# Substitutions in a minibinder against RsgA 2

The target was the small ribosomal subunit biogenesis GTPase RsgA 2 from Oceanobacillus iheyensis.

Target sequence: MAEGRIIKALSGFYYVQSDNQQFVCKGRGLFRNKKITPLVGDYVEFEPKDDNEGYIMEIKERSNELVRPPIANIDQAIIVSSAVDPDFTTLLLDRFLVLIESKHIQPIILITKVDLLNEDQLENIKLYKQHYEKIGYRVELVSSKNQDLLPELEPYFDEKVSVFAGQSGVGKSSLINVLDPSLLLETAEISKSLGRGKHTTRHVELMKIGNGLVADTPGFSVLEFREIEAEELADSFPEFNARMHLCKFRGCMHDKEPKCAVKEAVENEEIAVFRYNHYLRFLEEIQTRKPRY

Starting binder sequence: EMTEEEEEEELRRFFRRIRYRVELIPRYLEAQLRGGDSSASEARARLAEYMRESLRDFRAYAGEYNREIAERFVRRLEEFLDEQIELFFLR

Modelled complex:
């Protein structure tokens, strides 16, 4: 019995990375016993065989998972947000933060194209960076001109499984290409070579980047709060989470209730007003959505 | 009336929610320490209070369910909370 991680799934085979070796494994026993489909990112116990083959015997408990792309055990999601074209907004950033936190994934914020900002715009971005860092988020300002290697970014990926997130057109593909050009080319070649791939089940692959792994497909393309209940929204705001047990009412929604610790913190400037305003906006969006059946 | 399997799934859902909330707090408290917004003793006190309240919340919720199943999850939560406190003090 050995332990490893699934980095690729193709045609009923699971490619398991164990130490410095890769094993091509089958999951036959799992199909019969548990109705559990192995995912890329799963930690597994497997029985190694000759010539780097094996059988997956057990799937370990997942810490998190995504449906799109279908991947388990993600350490962090890297939000790529451009400073300009499109312009940076905290509303969109906070939406990504909530979606990522709701999946139990640690967000990291990259604000790109900061070299295109004038002095006043850059200072404004730095003020928001301070606000997010006070909450506990890591924020990096990235120039579009630093193209050779981003050694200041590489430590973020070290021994981590990462997924990229961000709106289309914000330079996410360009950033992926700067970090590891083979990710972009390989994804395009896989789609082209399959010929019929836009309607078939897609397989994400974990690609090496430095000493870490990154999904070859971005996540969080759906920006609606489909799976978050109103009572759960505040869980995804760390600065709310840290004090909401102090609200007088256990079911406080941090909206109209008296004696709300979250609202008190906004009044005392311990919580930034823009964060609270976005919370209220997201809360209303969730409360007015059509019920799921 | 819920089956034991349905009760376990509901307890597991709430357990995961509490665990997630608790995993966020060290990150937030460390940021407060780095920014000078909190002393180390204040951060430790807030962590201890948060952990105690989280366990209390879970016990109150679990009290509506099968006792044997509920106690298993309570024990898991207690072990998790002790681990989080230990990790924070090592920083």
């Amino acid at each position: 019995m050995a332990e490893g991680r699934i980095i690729k799934a193709l045609s009923g085979f699971y490619y398991v990375q164990s130490d410095n070796q890769q094993f091509v494994c089958k999951g036959r026993g799992l199909f019969r016993n548990k109705k559990i489909t192995p995912l890329v990112g799963d930690y597994v116990e497997f029985e190694p065989k000759d010539d780097n083959e094996g059988y997956i015997m057990e799937i370990k408990e997942r810490s998190n998972e995504l449906v799109r792309p279908p991947i388990a055990n993600i350490d962090q999601a890297i939000i790529v947000s451009s400073a300009v074209d499109p312009d940076f907004t905290t509303l969109l950033l906070d939406r990504f933060l909530v979606l990522i936190e709701s999946k139990h994934i640690q967000p990291i914020i990259l604000i790109t194209k900061v070299d295109l900002l004038n002095e006043d715009q850059l200072e404004n971005i730095k003020l928001y960076k301070q606000h997010y860092e006070k909450i506990g988020y890591r924020v990096e300002l990235v120039s579009s001109k630093n193209q050779d290697l981003l050694p200041e970014l590489e430590p973020y990926f070290d021994e981590k499984v990462s997924v990229f997130a961000g709106q289309s057109g914000v330079g996410k593909s360009s950033l992926i290409n700067v970090l590891d050009p083979s990710l972009l080319l390989e994804t395009a070649e896989i789609s082209k070579s399959l010929g019929r791939g836009k309607h078939t089940t897609r397989h994400v692959e974990l690609m090496k980047i430095g000493n870490g792994l990154v999904a070859d497909t971005p996540g969080f393309s759906v920006l609606e709060f489909r799976e978050i209940e109103a009572e759960e929204l505040a869980d995804s705001f760390p600065e709310f989470n840290a004090r909401m047990h102090l609200c007088k009412f256990r079911g406080c929604m941090h909206d109209k209730e008296p004696k709300c610790a979250v609202k008190e913190a906004v009044e005392n400037e311990e919580i930034a007003v823009f964060r609270y305003n976005h919370y209220l906006r997201f809360l209303e969006e969730i409360q007015t959505r059509k019920p799921r059946y | 009336e819920m089956t034991e399997e349905e009760e376990e799934e509901e307890l597991r859902r709430f357990f995961r929610r509490i665990r997630y909330r608790v995993e966020l707090i060290p990150r937030y408290l460390e940021a407060q320490l780095r920014g000078g917004d909190s002393s180390a003793s204040e951060a430790r006190a807030r962590l201890a209070e948060y952990m105690r309240e989280s366990l209390r919340d879970f016990r109150a919720y679990a009290g509506e369910y099968n006792r044997e199943i509920a106690e298993r999850f309570v024990r898991r939560l207690e072990e998790f909370l002790d681990e989080q406190i230990e990790l924070f003090f090592l920083r």

All structures and changes in binding came from a computational model, and none was measured.

1. The starting binder, the first template, received Tyr28Gln and Glu49Thr. In helix 1, Tyr28 had lain against target Ile135, Glu239 and Ala242 and hydrogen-bonded to Arg243; in helix 2, Glu49 had grazed target His245 and Leu246. The pair was predicted to be strongly unfavorable for binding. The mutant could not be placed reliably on the target. Losing the aromatic ring was a plausible cause, though neither substitution was isolated.

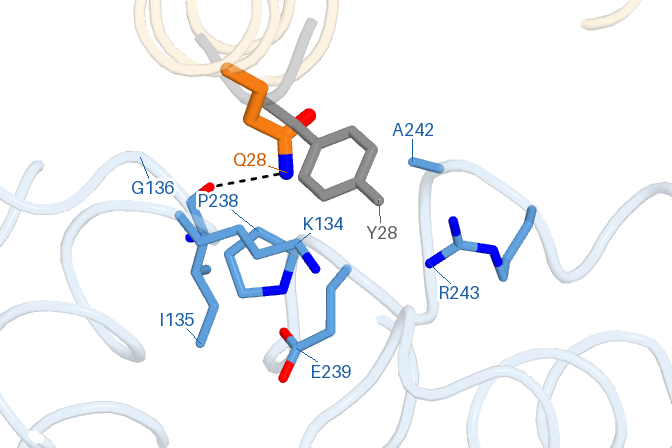
Tyr28Gln near target Ile135, Glu239, Ala242 and Arg243, with the old side chain gray, the new one orange and target residues blue. Each close-up shows one of several predicted models, with close polar atoms joined by dashes; the discussion ignores those that don't recur across predictions.

2. Tyr20Arg and Ile25Val altered helix 1. Tyr20 had hydrogen-bonded to target Glu101 and touched His104, while Ile25 had met target Asn241 and Ala242. After these substitutions, the modelled binder held on about as tightly as the template, which was kept. Arg20 exchanged the hydrogen bond to the Glu101 side chain for one to His104, retaining the bond to the Glu101 backbone. Val25 preserved isoleucine's contacts, so both replacements apparently covered the old roles.

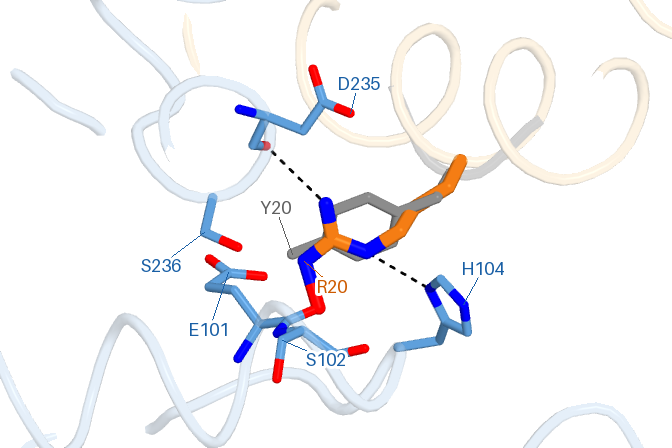
Tyr20Arg beside target Glu101 and His104.

3. Gly35Ser changed a helix 1 residue that had no stable partner on the target. With serine included, the binder was expected to outbind the template, and the substitution was carried forward. Ser35 rested against target Lys134, suggesting that a small side chain usefully extended the interface.

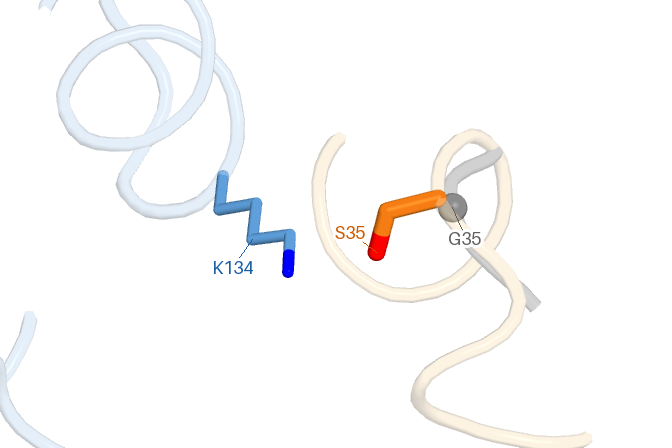
Gly35Ser beside target Lys134.

4. Ala31Phe was paired with Glu49Asp. Ala31, in helix 1, had contacted target Lys134, and Glu49 had brushed target His245 and Leu246. Modelling suggested a large loss of affinity, and the template stood. Phe31 touched target Glu133 and Lys134, and Asp49 hydrogen-bonded to His245, but binder Ser35 and Arg27 parted from target Lys134 and Gly136, respectively. The bulky ring may have pushed its neighbors away.

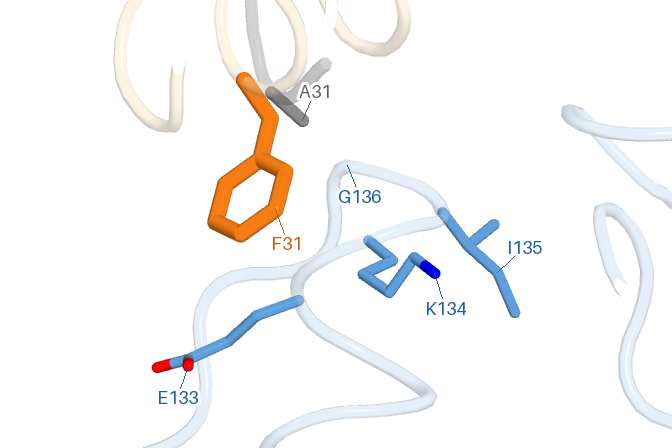
Ala31Phe near target Glu133, Lys134 and Gly136.

5. Arg17His in helix 1 accompanied Tyr50Glu in helix 2. Arg17 had formed a salt bridge with target Asp235 and a hydrogen bond to the Glu231 backbone; Tyr50 had hydrogen-bonded to target Asn241 and leaned on His245. Swapping in the pair left a far weaker predicted binder, which was dropped. His17 hydrogen-bonded to Asp235 and Glu50 to His245, but the salt bridge disappeared, as did binder Ile25's contacts with target Asn241 and Ala242. New polar contacts elsewhere apparently could not make up for the lost charge and ring.

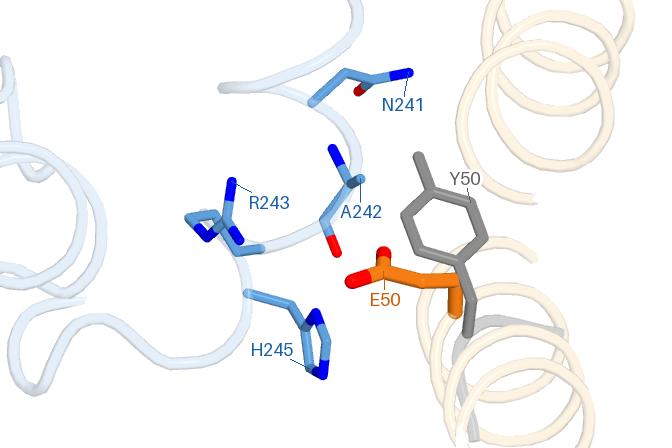
Tyr50Glu near target Asn241, Ala242 and His245.

6. Ala31Gly and Glu53Ala shortened residues in helices 1 and 2 that had touched target Lys134 and His245, respectively. The pair was computed to be favorable for binding and entered the template. Gly31 only skimmed the target, and Ala53 still met His245. Binder Tyr28 gained contact with target Pro238 and binder Asp37 with Lys134, although binder Tyr20 packed less against target Glu101. Removing bulk may have let the helices settle better, but the credit could not be divided.

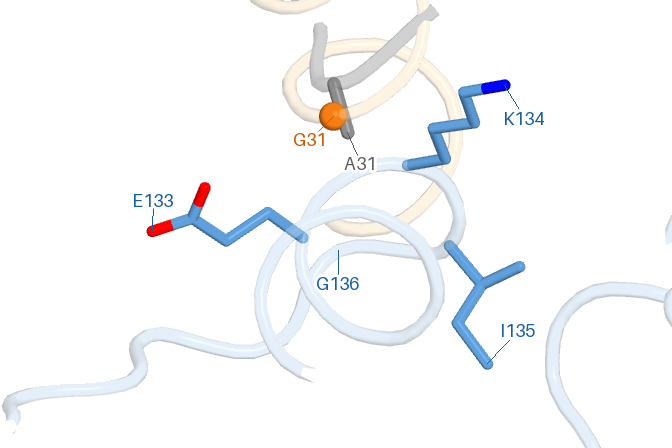
Ala31Gly near target Glu133, Lys134 and Gly136.

7. Ala53Pro replaced the alanine lying against target His245. After this substitution, the binder was predicted to hold on more loosely than the template, so alanine stayed. Pro53 still touched His245, but binder Ile25 lost target Asn241 and Ala242, and binder Asp37 lost target Lys134. Proline lacks the backbone hydrogen that a helix uses for bonding, and it probably distorted helix 2 enough to disturb distant contacts.

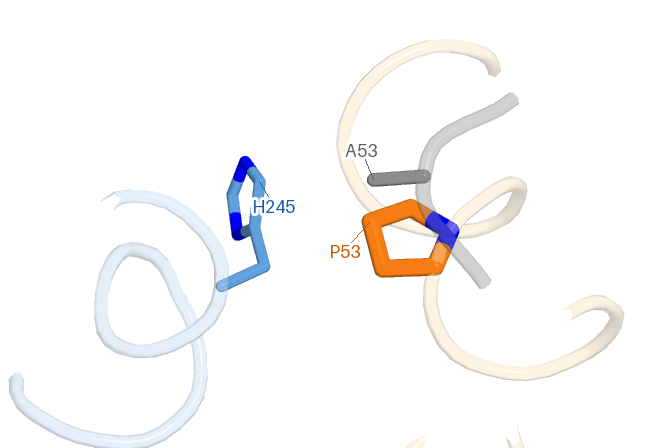
Ala53Pro beside target His245.

8. Arg17Tyr came with Ala53Asn. Arg17 had engaged target Glu231, Glu232 and Asp235, and Ala53 had met target His245. With both included, the binder was expected to fall far short of the template, which remained. Tyr17 hydrogen-bonded to Asp235 without a salt bridge, Asn53 scarcely reached His245, and binder Arg21 lost packing against target Asn241 and Met244. As in mutant 5, removing a positive charge from this acidic patch was a likely cost.

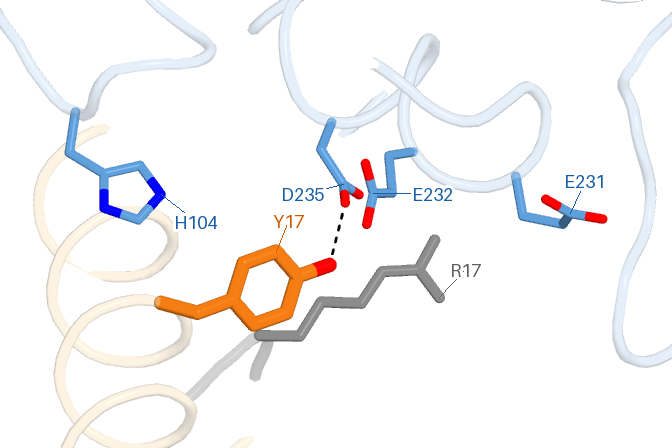
Arg17Tyr near target Glu231, Glu232 and Asp235.

9. Phe15Tyr and Leu24Met both lay in helix 1. Phe15 had made no lasting target contact, and Leu24 had only brushed target Glu101, Asp235 and Asn241. Modelling suggested that the binder gained affinity, and this mutant became the template. Met24 nestled against target Ser236 and Pro238, while Tyr15 stayed off the interface. Binder Arg12 gained a salt bridge to target Glu61, and binder Arg16 a hydrogen bond to the backbone of target Arg62. Flexible methionine may have fitted better than branched leucine, though a contribution from Tyr15 was not excluded.

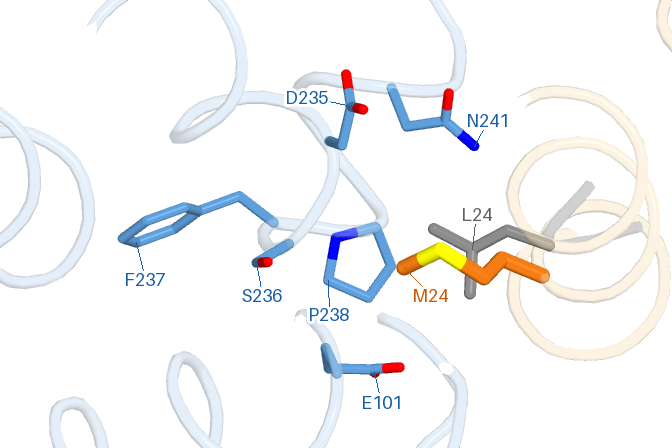
Leu24Met near target Ser236 and Pro238.

10. Arg21Lys in helix 1 was combined with Ala60Glu in helix 2. Arg21 had formed a salt bridge with target Asp235 and hydrogen bonds with Asn241; Ala60 had no regular partner. Swapping in both left an about equally good predicted binder, and neither was adopted. Lys21 kept the salt bridge and a backbone hydrogen bond to Asn241 but lost the side-chain one. Glu60 paired with target Arg250, and binder Arg17 lost its bond to target Glu231. These changes may have been minor or have cancelled out.

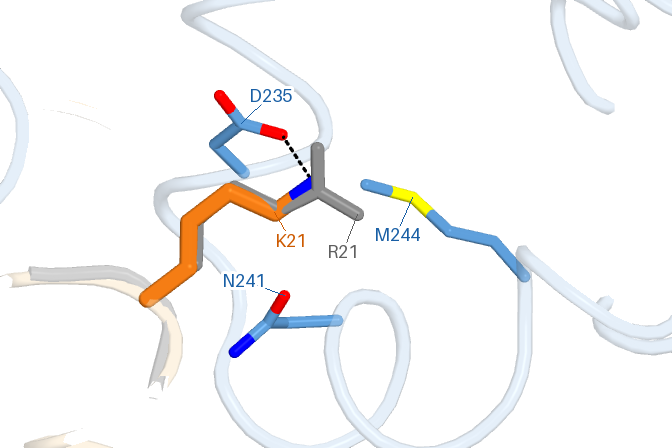
Arg21Lys near target Asp235, Asn241 and Met244.

11. Tyr50Phe was made with Phe80His. Tyr50 had lain across target Asn241, Ala242 and His245, hydrogen-bonding to Asn241, while Phe80 in helix 3 had been outside the interface. The pair was predicted to be neutral for binding, leaving the template unchanged. Phe50 kept the packing without the hydrogen bond, and His80 found no partner. The ring at position 50 therefore seemed to matter more than its hydroxyl.

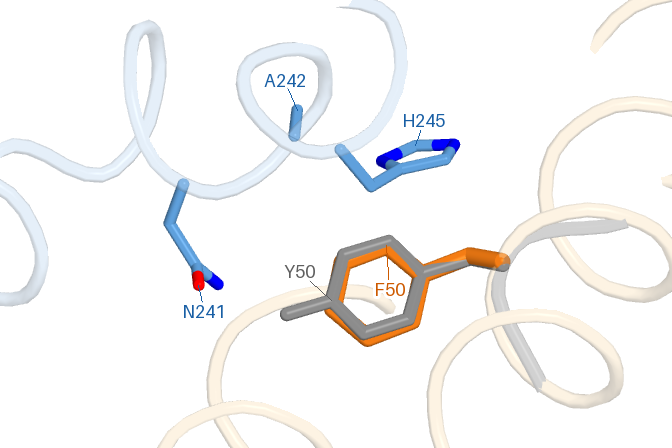
Tyr50Phe near target Asn241, Ala242 and His245.

12. Gly31Ala was joined by Arg46Phe. Gly31 had skimmed target Glu133, Lys134 and Gly136, and Arg46 in helix 2 had sat near the similarly charged target Arg243. Afterward, the modelled binder held on more loosely than the template and was set aside. Ala31 met Lys134 and Phe46 met target Ala242, but binder Tyr28 lost target Pro238, binder Ser35 lost Lys134, and binder Glu49 lost a hydrogen bond to target His245. Together with mutants 4 and 6, this suggested little room at position 31, though that position never changed alone.

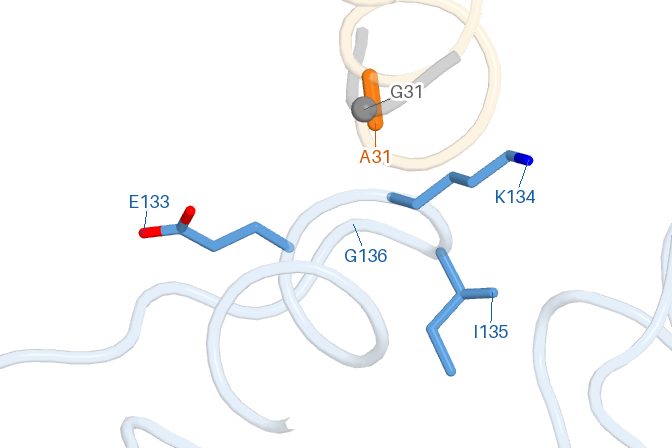
Gly31Ala near target Glu133, Lys134 and Gly136.

13. Arg21Lys was paired with Glu49Ser. Arg21 had engaged target Asp235 and Asn241, and Glu49 had hydrogen-bonded to target His245. With these included, the binder was expected to track the template closely, and the template was kept. Lys21 preserved the salt bridge, Ser49 hardly reached His245, and binder Arg27 lost its salt bridge to target Glu101. The hydrogen bond from position 49 appeared dispensable.

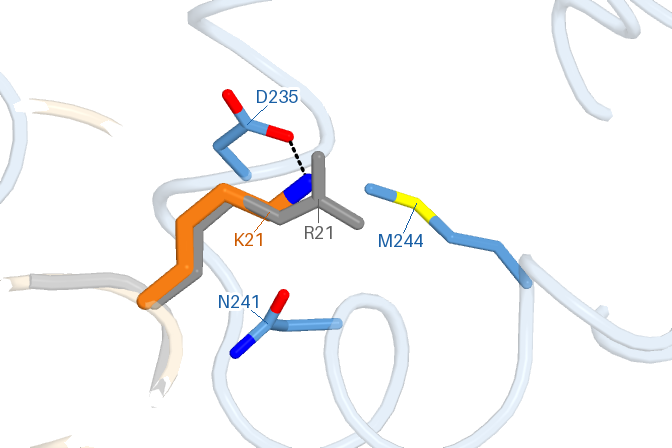
Arg21Lys with target Asp235, Asn241 and Met244.

14. Arg21Lys and Arg46Ala replaced the arginines facing target Asp235 and Arg243, respectively. Modelling suggested that the binder retained its affinity, and the template stood. Ala46 made no consistent contact, Lys21 still paired with Asp235, and binder Arg17 traded its bond to the backbone of target Glu231 for a salt bridge. Binder Arg27 and Glu49 lost their polar links to target Glu101 and His245. Any relief of repulsion near Arg243 was apparently small or offset.

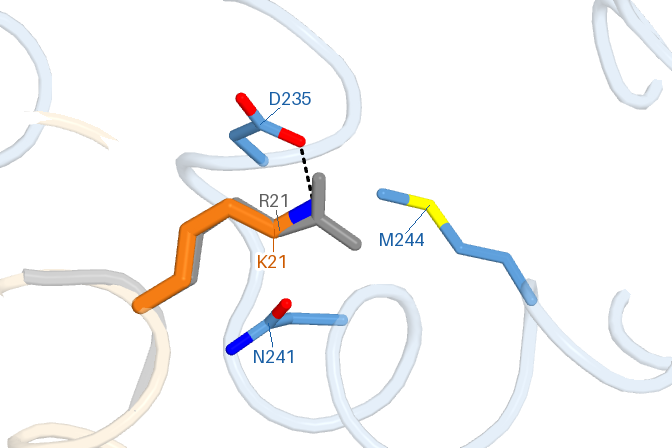
Arg21Lys alongside target Asp235, Asn241 and Met244.

15. Arg21Lys was made alone, at the residue bridging target Asp235 and Asn241. Swapping in lysine left the predicted binding about as good, and arginine stayed in the template. Lys21 kept the salt bridge but lacked the side-chain hydrogen bond to Asn241, and binder Arg17 again released the backbone of target Glu231. Either long, positive side chain seemed sufficient here.

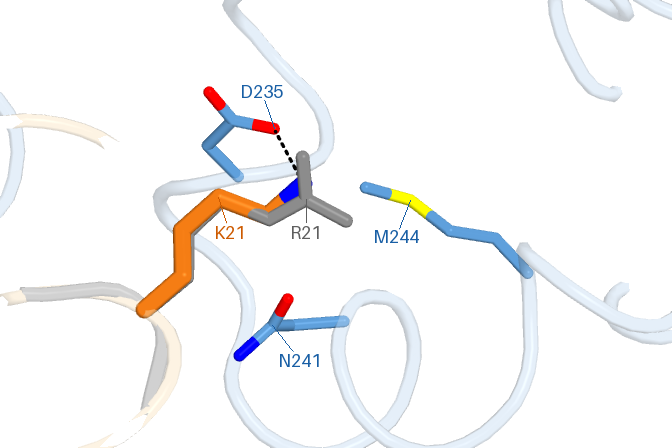
Arg21Lys beside target Asp235, Asn241 and Met244.

16. Tyr28Lys was combined with Glu49Pro. Tyr28 had lain among target Ile135, Pro238, Glu239 and Ala242 and hydrogen-bonded to Arg243, while Glu49 had bonded to target His245. The pair was predicted to be strongly unfavorable for binding and was discarded. No trustworthy bound arrangement emerged, so contacts could not explain the loss. Removal of the ring, as in mutant 1, and a proline in helix 2 could both have contributed.

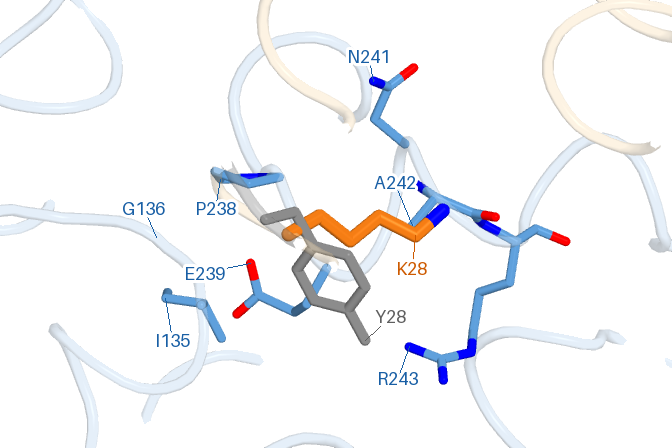
Tyr28Lys laid onto the template's pose, near target Ile135, Pro238, Glu239, Ala242 and Arg243.

The best design was mutant 9, which carried Phe15Tyr, Leu24Met, Ala31Gly, Gly35Ser and Glu53Ala. Its interface was confidently modelled, and its predicted binding was far better than the starting binder's.

Final binder sequence: EMTEEEEEEELRRFYRRIRYRVEMIPRYLEGQLRSGDSSASEARARLAEYMRASLRDFRAYAGEYNREIAERFVRRLEEFLDEQIELFFLR

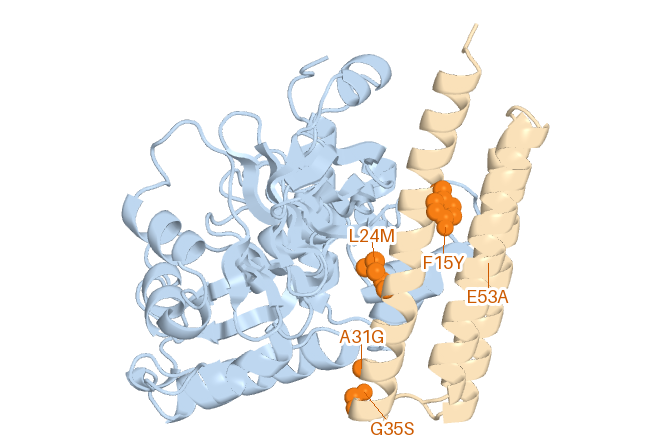
The final complex, with the target pale blue, the binder pale orange and side chains that differ from the start as orange spheres.

The predictions favored an interface carried by binder helix 1 and supported by helix 2. The target's acidic patch around Asp235 suited arginine at binder position 17 and arginine or lysine at 21. The surface around target Pro238 and Ala242 suited tyrosine at 28, flexible methionine at 24 and an aromatic ring at 50. Small binder residues were favored near target Lys134 (Gly31 and Ser35) and His245 (Ala53). Position 20 accepted tyrosine or arginine, and 25 isoleucine or valine.

The predictions argued against bulk at 31, proline in helix 2, and removal of the charge at 17 or the rings at 28 and 50, although most of this evidence came from paired substitutions. Extra contacts did not by themselves improve predicted binding, particularly when existing packing was lost.